Side-chain replacements in a nanobody against TsaE

The target was the tRNA threonylcarbamoyladenosine biosynthesis protein TsaE.

Target sequence: MLTATEDVLDDLPAFDARARAFARTLRRGDVVALAGPLGAGKTTFVRAVVAALHGSDATVSSPTFVFRQRYDPPPGADAPPVEHVDLYRIEDPAAELPDLALDEAFAPDRIALVEWPERAPGWLPPDRIEVTIAGAGDDPRTVRISAPPRRRP

Starting nanobody, numbered sequentially rather than by an antibody scheme: EVQVVESGGGLVQPGGSLRLSCAASGFPSGSRVDAWGWYRQAPGNQHERVAIIFILDGTIYPDSVKGRFTISRDNAKNTGYLQMNSLKSEDTAVYYCAATVTSNPDRSYWGQGTQVTVSS

Here is the predicted structure of the unmutated complex.
């Protein structure tokens, strides 16, 4: 059974709190497909997740032009590295995606957050967590999170 | 509607081998399986990713099974496989397959599971 939630978040503090709550559910090996229109807050969501996992988001920026960026936890922390992937500029997946080494980004020892996942159909794991952000400007954001089965009580 | 069904589970002694199969059916015309995944869950444990094979045949394995398990596929038969060698008691679990399909890449289709028991 898939678990799905949908939340309407009135402001940035509420959006940040939701992203941090989501981060606490993540495990090593998780891949998050993060969808939404330009300006919806995808990179802001990534910052909140990294801050919750690592205690700092100082180095987080959109990897739109480099496609992939790794964030390491503080030395000695028991937290996974985070792979931040932005596929916005991918036009020909078959020609371009092999060079990104996505198999490394999806390795079991880390967490991957993939912006614009629709640019890479068939390249994401079937067990990916799907996060969709809707809204723009000063309007509320709607965050929908859908995850495949994990553990049954 | 697209369905996936596992088979090949059973009882095996430690050190033995099993091959699991996953058959996909119910495709719209012109569609195929893009990616296959195998997953497992033992009682009281979390769901664990065991193997993935992607659209261009890249593969991922966690350290717990790397070198012992091999994922493969036969596109002509719309079938995915998991070859499990050198089985250990900790491999005992219900094994699930999952697939993504060309016509609906935003969905994943999951089987009901097949039991694998490794016991002497």
């Amino acid at each position: 059974m898939l678990t799905a939630t949908e939340d309407v978040l009135d402001d940035l503090p509420a959006f940040d709190a939701r992203a941090r709550a989501f981060a606490r559910t993540l495990r090593r090996g998780d891949v998050v497909a993060l969808a939404g229109p330009l300006g919806a807050g995808k990179t802001t969501f990534v910052r909140a997740v990294v801050a919750a996992l690592h205690g700092s988001d100082a180095t987080v920026s959109s990897p739109t032009f480099v496609f992939r960026q790794r964030y390491d936890p503080p030395p000695g922390a028991d937290a996974p590295p985070v792979e931040h992937v932005d596929l916005y500029r991918i036009e020909d997946p078959a020609a371009e995606l092999p060079d990104l080494a996505l198999d490394e980004a999806f390795a079991p020892d880390r967490i991957a957050l993939v912006e614009w996942p629709e640019r890479a159909p068939g390249w994401l794991p079937p067990d990916r967590i799907e996060v969709t952000i809707a809204g723009a400007g000063d309007d509320p954001r709607t965050v929908r999170i859908s995850a495949p089965p994990r553990r049954r009580p | 509607e697209v369905q996936v069904v596992e088979s090949g589970g059973g009882l095996v002694q430690p050190g033995g081998s099993l091959r699991l199969s996953c058959a996909a059916s119910g495709f719209p015309s012109g569609s195929r399986v893009d990616a296959w995944g195998w997953y497992r869950q033992a009682p009281g444990n979390q769901h664990e990713r065991v193997a993935i094979i992607f659209i261009l045949d890249g593969t991922i394995y966690p350290d717990s099974v790397k070198g012992r398990f091999t994922i493969s596929r036969d596109n002509a038969k719309n079938t995915g496989y998991l070859q499990m060698n050198s089985l250990k008691s900790e491999d005992t679990a219900v094994y699930y397959c999952a697939a993504t399909v060309t016509s609906n890449p935003d969905r994943s289709y999951w089987g009901q599971g097949t039991q694998v028991t490794v016991s002497s």

All structures and outcomes came from comparing computer predictions, and none was measured.

Mutant 1. The starting design received L56F, I60V and S108R. Binder L56 had rested on target W123, I60 had lain against target D103 and F106, and S108 had touched target P126 and hydrogen-bonded to its backbone. By the model's reckoning, this mutant was a weaker binder, and it was dropped. It could not be placed reliably on the target, so no contacts explained the loss.

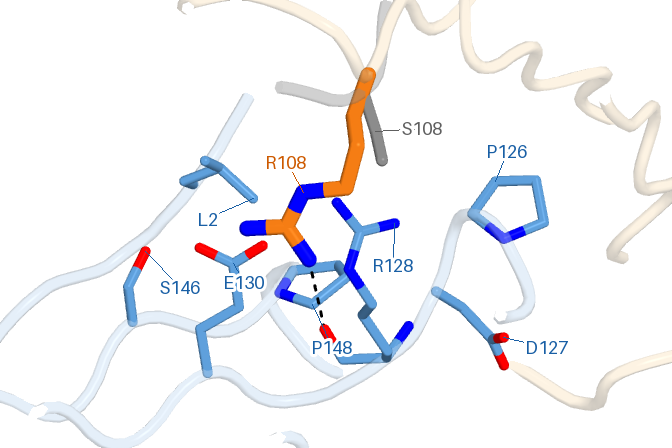
S108R near target P126, D127 and R128, with the old side chain gray, the new one orange and target residues blue. Only one of the repeated predictions is pictured each time, with dashes for its possible hydrogen bonds; the discussion ignores those that don't recur across predictions.

Mutant 2. F54H, I60K and S108F were made together. Binder F54 had covered target W123, L124 and P125, while I60 had met target D103 and F106, and S108 target P126. It would seem that these replacements left predicted affinity far lower, and the starting design stayed. No dependable complex emerged. More polar side chains may have suited the hydrophobic patch poorly, but no replacement could be singled out.

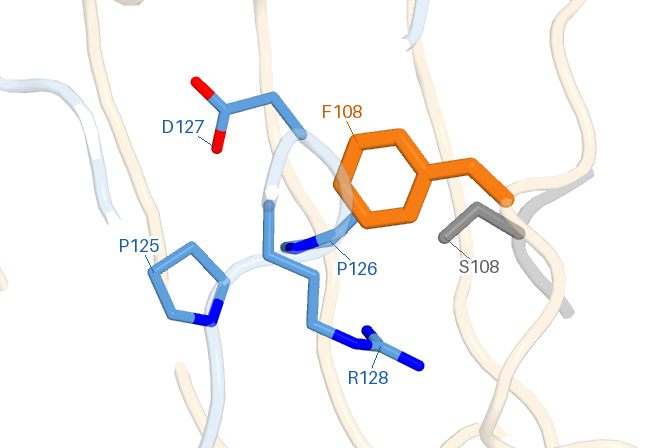
S108F beside target P125 to R128, with the mutant laid onto the earlier design's pose.

Mutant 3. D34L replaced a CDR1 aspartate that had lain against target G122. All told, the mutant was predicted to bind more strongly, and it became the working design. L34 reached target P121 as well as G122, while binder T100 traded its contact with target P126 for a hydrogen bond to target R128. Proline and glycine offer a carboxylate no charged partner, so leucine was probably easier to bury there.

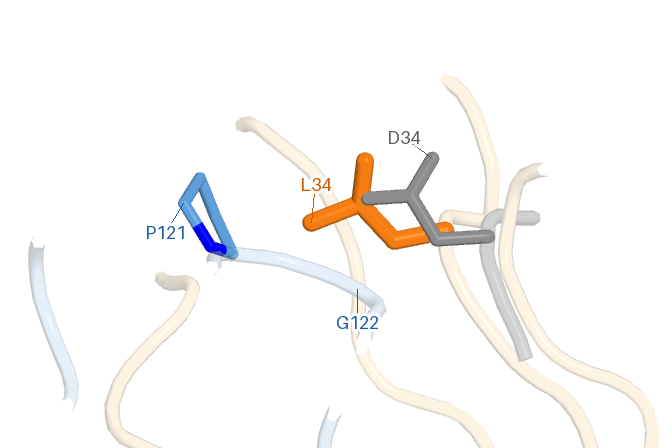
D34L beside target P121 and G122.

Mutant 4. L56F changed a CDR2 leucine that, in the working design, touched target A94 and W123. In this binder, the replacement reduced predicted binding and was not kept. F56 still met W123 but lost A94, suggesting that a rigid ring fitted this spot less well than branched leucine.

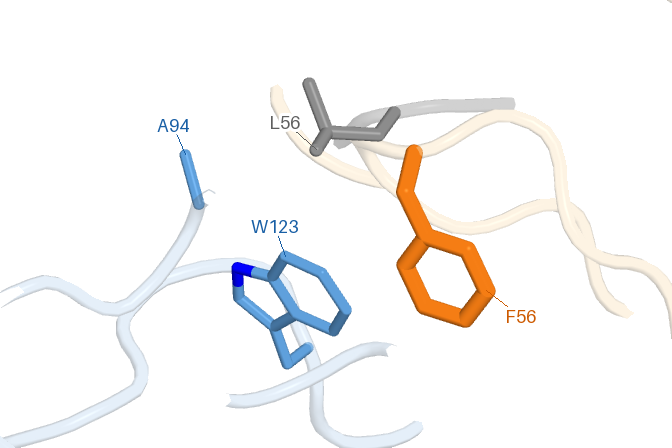
L56F with target A94 and W123.

Mutant 5. R107Y altered a CDR3 arginine that had only grazed target R128. Its computed effect on binding was strongly unfavorable, and arginine stayed. The mutant had no reliable placement, and so faint an original contact did not explain the loss. R107 may instead have supported the shape of its own loop.

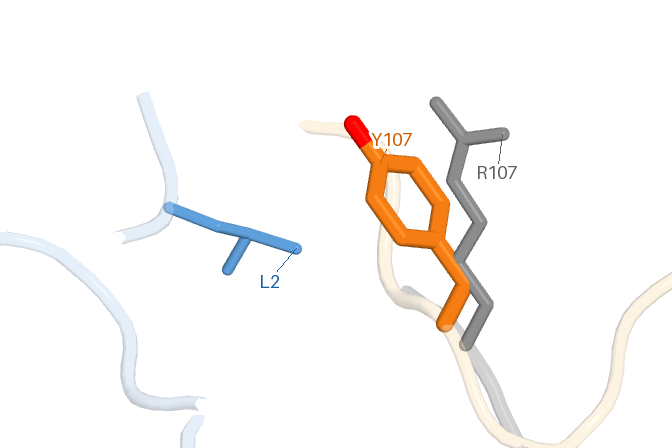
R107Y shown with target L2.

Mutant 6. W36M in CDR1 was combined with T100V and D106S in CDR3. Binder T100 had hydrogen-bonded to target R128, whereas W36 had merely brushed target P126, and D106 target R128 and E130. The modelled complex was likely looser than that of the working design, which was retained. M36 and S106 remained marginal, and binder V100 and A98 settled against target P126. Valine lacks threonine's hydroxyl, so the lost hydrogen bond was a plausible cause, though not an isolated one.

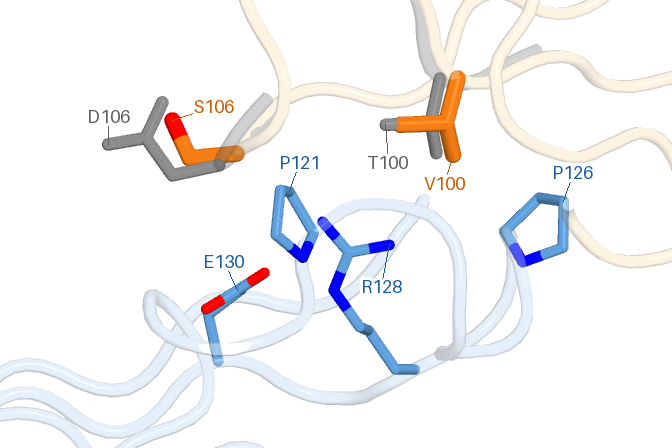
T100V and D106S with target P121, P126, R128 and E130.

Mutant 7. G37Y, I52L and D106G changed one residue in each CDR. Binder I52 had leaned on target P125, G37 had scarcely met target P126, and D106 had skimmed target R128 and E130. By the model's reckoning, this was a far weaker binder, and it was discarded. Its contacts could not be trusted. Crowding by tyrosine, a changed fit at position 52 or a floppier CDR3 could each have contributed.

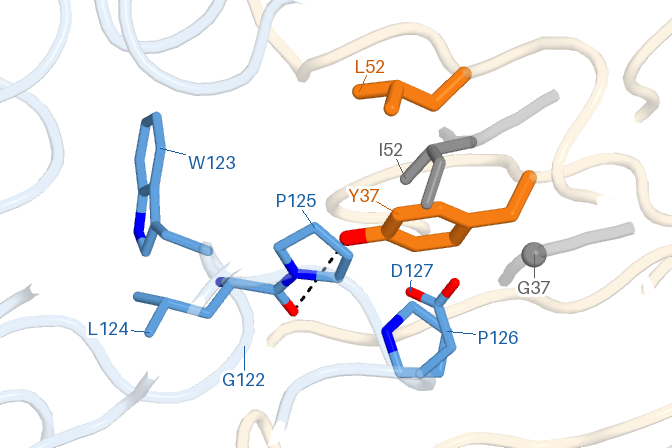
G37Y and I52L along target G122 to D127.

Mutant 8. S108G removed the CDR3 side chain that had sat against target P126, where the serine also hydrogen-bonded to the backbone. It would seem that this left computed affinity lower, so serine was kept. G108 made no such bond and hardly reached P126. Both the lost contact and glycine's flexibility may have mattered.

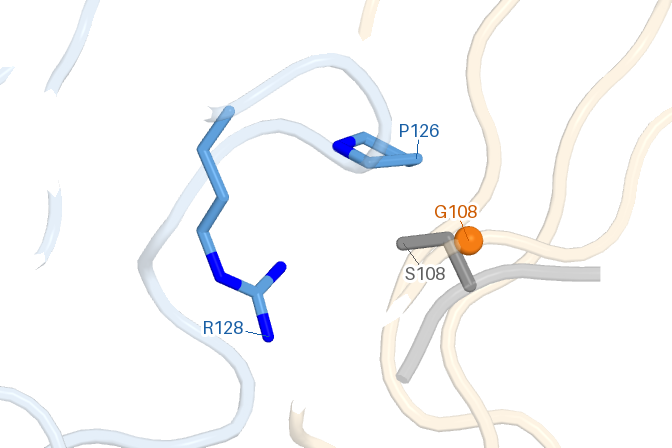
S108G near target P126 and R128.

Mutant 9. D106S was made alone, at the CDR3 aspartate on the fringe of target R128 and E130. All told, the mutant was predicted to bind about as well as the working design, which stayed unchanged. S106 made the same faint contacts, so the charge seemed dispensable. This pointed to W36M, T100V or both as the source of the loss in mutant 6.

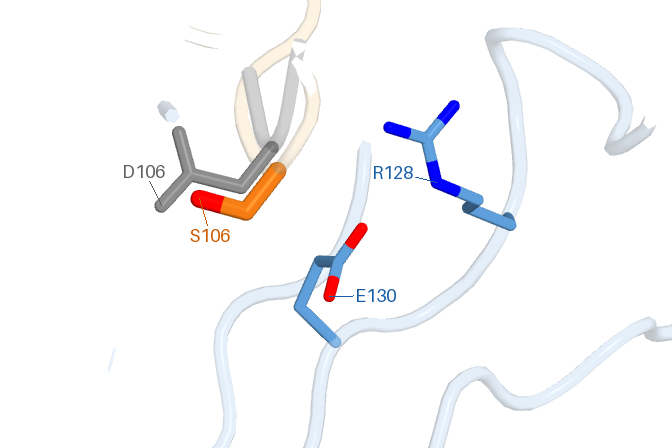
D106S near target R128 and E130.

Mutant 10. I55V, A98L and S108N came together. Binder I55 in CDR2 had touched target G122 and W123 and formed a backbone-to-backbone hydrogen bond with G122. In CDR3, A98 had grazed target P126 and S108 had bonded to it. In this binder, the replacements sharply reduced predicted binding and were dropped. No credible arrangement was found, although the larger side chains may have crowded P126.

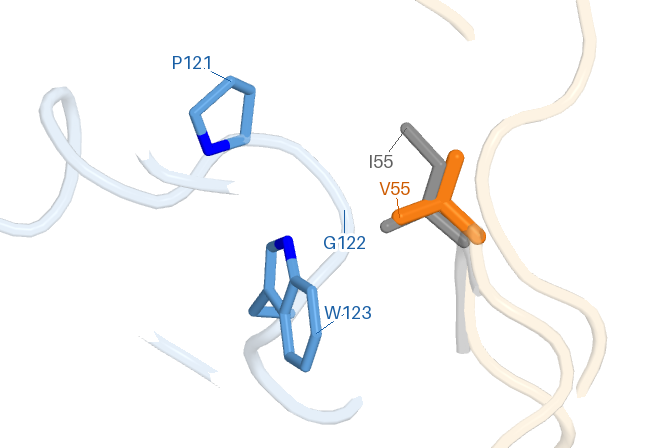
I55V beside target P121, G122 and W123.

Mutant 11. S108A took only the hydroxyl from the serine that touched target P126 and bonded to its backbone. The computed effect on binding was unfavorable, and serine again stayed. A108 kept the packing but lost the bond, and binder T100 gave up its bond to target R128 for contact with P126. Together with mutant 8, this suggested that small size was not enough and that the hydroxyl mattered.

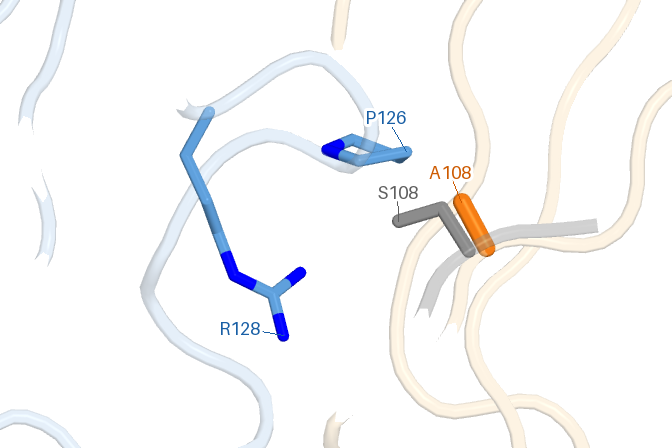
S108A near target P126 and R128.

Mutant 12. I52L and I60M in CDR2 were joined by S108G. Binder I52 had contacted target P125, I60 target D103 and F106, and S108 target P126. The predicted complex was likely much looser, and the working design stood. The binding geometry was uncertain. Since S108G alone had cost less, the CDR2 replacements probably added to the loss despite remaining hydrophobic.

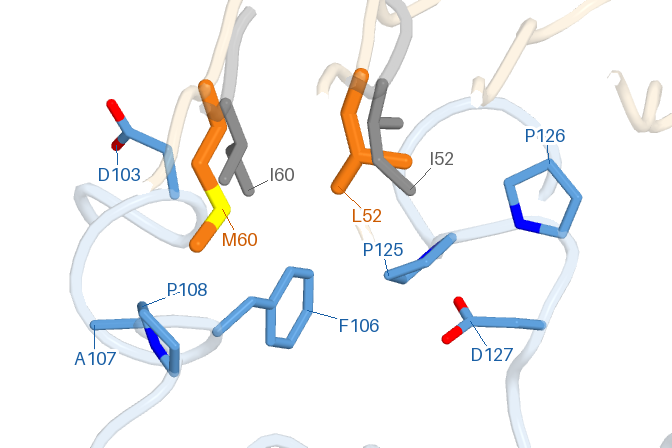
I60M and I52L with target D103, F106, P125 and P126.

Mutant 13. A35T, G58R and D106S were combined. Binder A35 in CDR1 had rested on target G122, G58 in CDR2 had lacked any lasting target contact, and D106 had brushed target R128 and E130. By the model's reckoning, this was a stronger binder, and it became the working design. T35 hydrogen-bonded to the backbone of target G122 and touched target P126, R58 formed a salt bridge with target D103, and S106 stayed peripheral. Elsewhere, binder H47 bonded to the backbone of target P149, binder Y96 and P105 met target R152 and P121 respectively, and binder I60 lost target F106. As D106S alone had changed little, the gain probably came from T35, R58 or both, each of which gave a polar target group a partner.

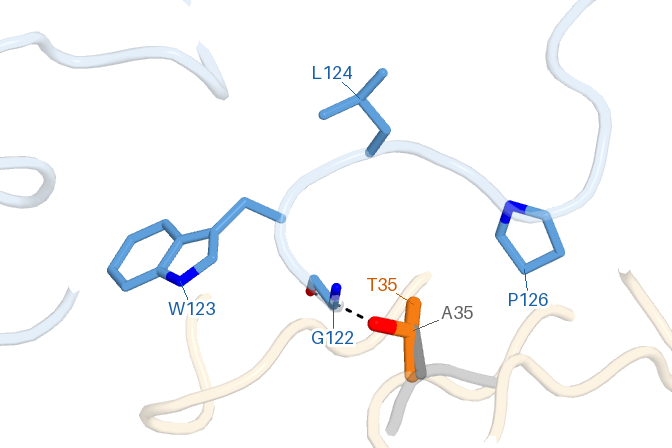
A35T with target G122, W123, L124 and P126.

Mutant 14. W36E, I52K and L56V were made together. Binder W36 had skimmed target P126, I52 had lain on target P125 and P126, and L56 on target W123. It would seem that they left predicted affinity far lower, and none was kept. No trustworthy complex was obtained. Placing charges beside nonpolar prolines may have been costly, and removing tryptophan may have disturbed the nanobody's core.

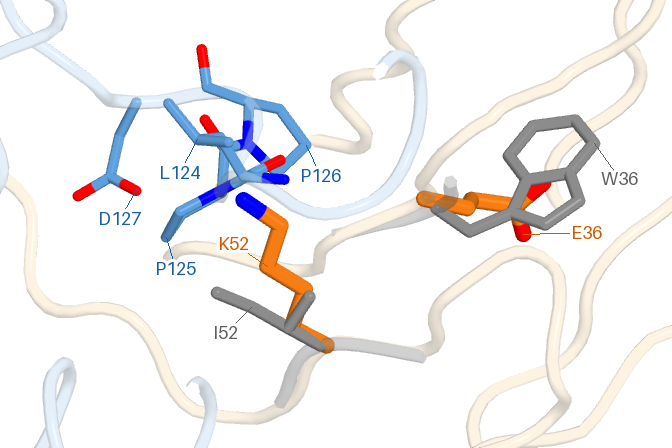
I52K and W36E near target L124 to D127, with the mutant laid onto the earlier design's pose.

Mutant 15. L34F, I55Y and S108I were combined. Binder L34 had covered target P121 and G122, I55 had held target G122 and W123, and S108 had bonded to target P126. All told, the mutant was predicted to bind far more weakly and was set aside. Its position on the target was unresolved. Added bulk and the loss of the serine hydroxyl were both plausible causes.

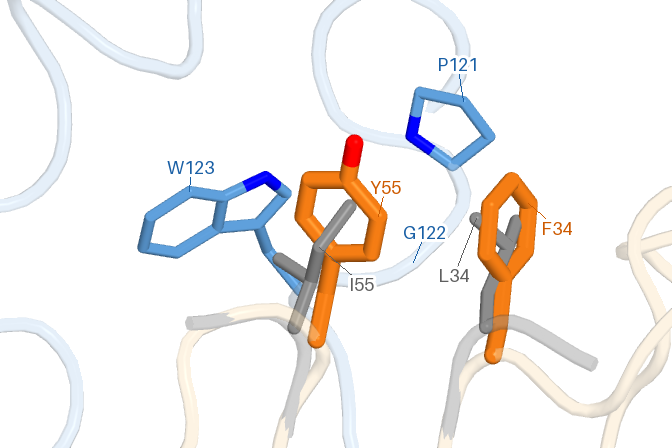
I55Y and L34F beside target P121, G122 and W123.

The best design was mutant 13, carrying D34L, A35T, G58R and D106S. It was predicted to bind far better than the starting design, with moderate confidence in its interface.

Final sequence: EVQVVESGGGLVQPGGSLRLSCAASGFPSGSRVLTWGWYRQAPGNQHERVAIIFILDRTIYPDSVKGRFTISRDNAKNTGYLQMNSLKSEDTAVYYCAATVTSNPSRSYWGQGTQVTVSS

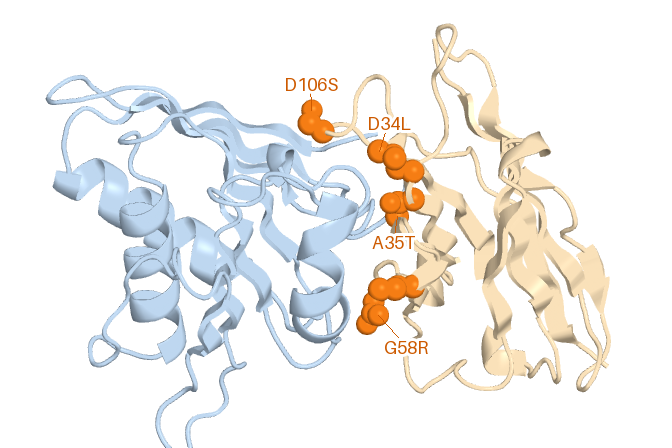
The whole final complex, with the target pale blue, the binder pale orange and side chains that differ from the start as orange spheres.

The predictions favored a binder fitted closely to target P121 through R128. Hydrophobic binder residues L34, I52, F54, I55 and L56 covered the nonpolar part of this stretch. Small hydroxyl-bearing residues supplied hydrogen bonds: binder T35 and S108 to the backbone of target G122 and P126, and binder T100 to target R128. The target's acidic residues were met by complementary partners, D103 by binder R58 and D127 by framework R49 and Y39, although those two were never varied. Binder position 106 accepted either aspartate or serine.

The predictions disfavored phenylalanine at binder position 56, tyrosine at 107 and removal of the hydroxyl at 108. They also went against added bulk or charge facing target P125 and P126, though that evidence came only from combined replacements.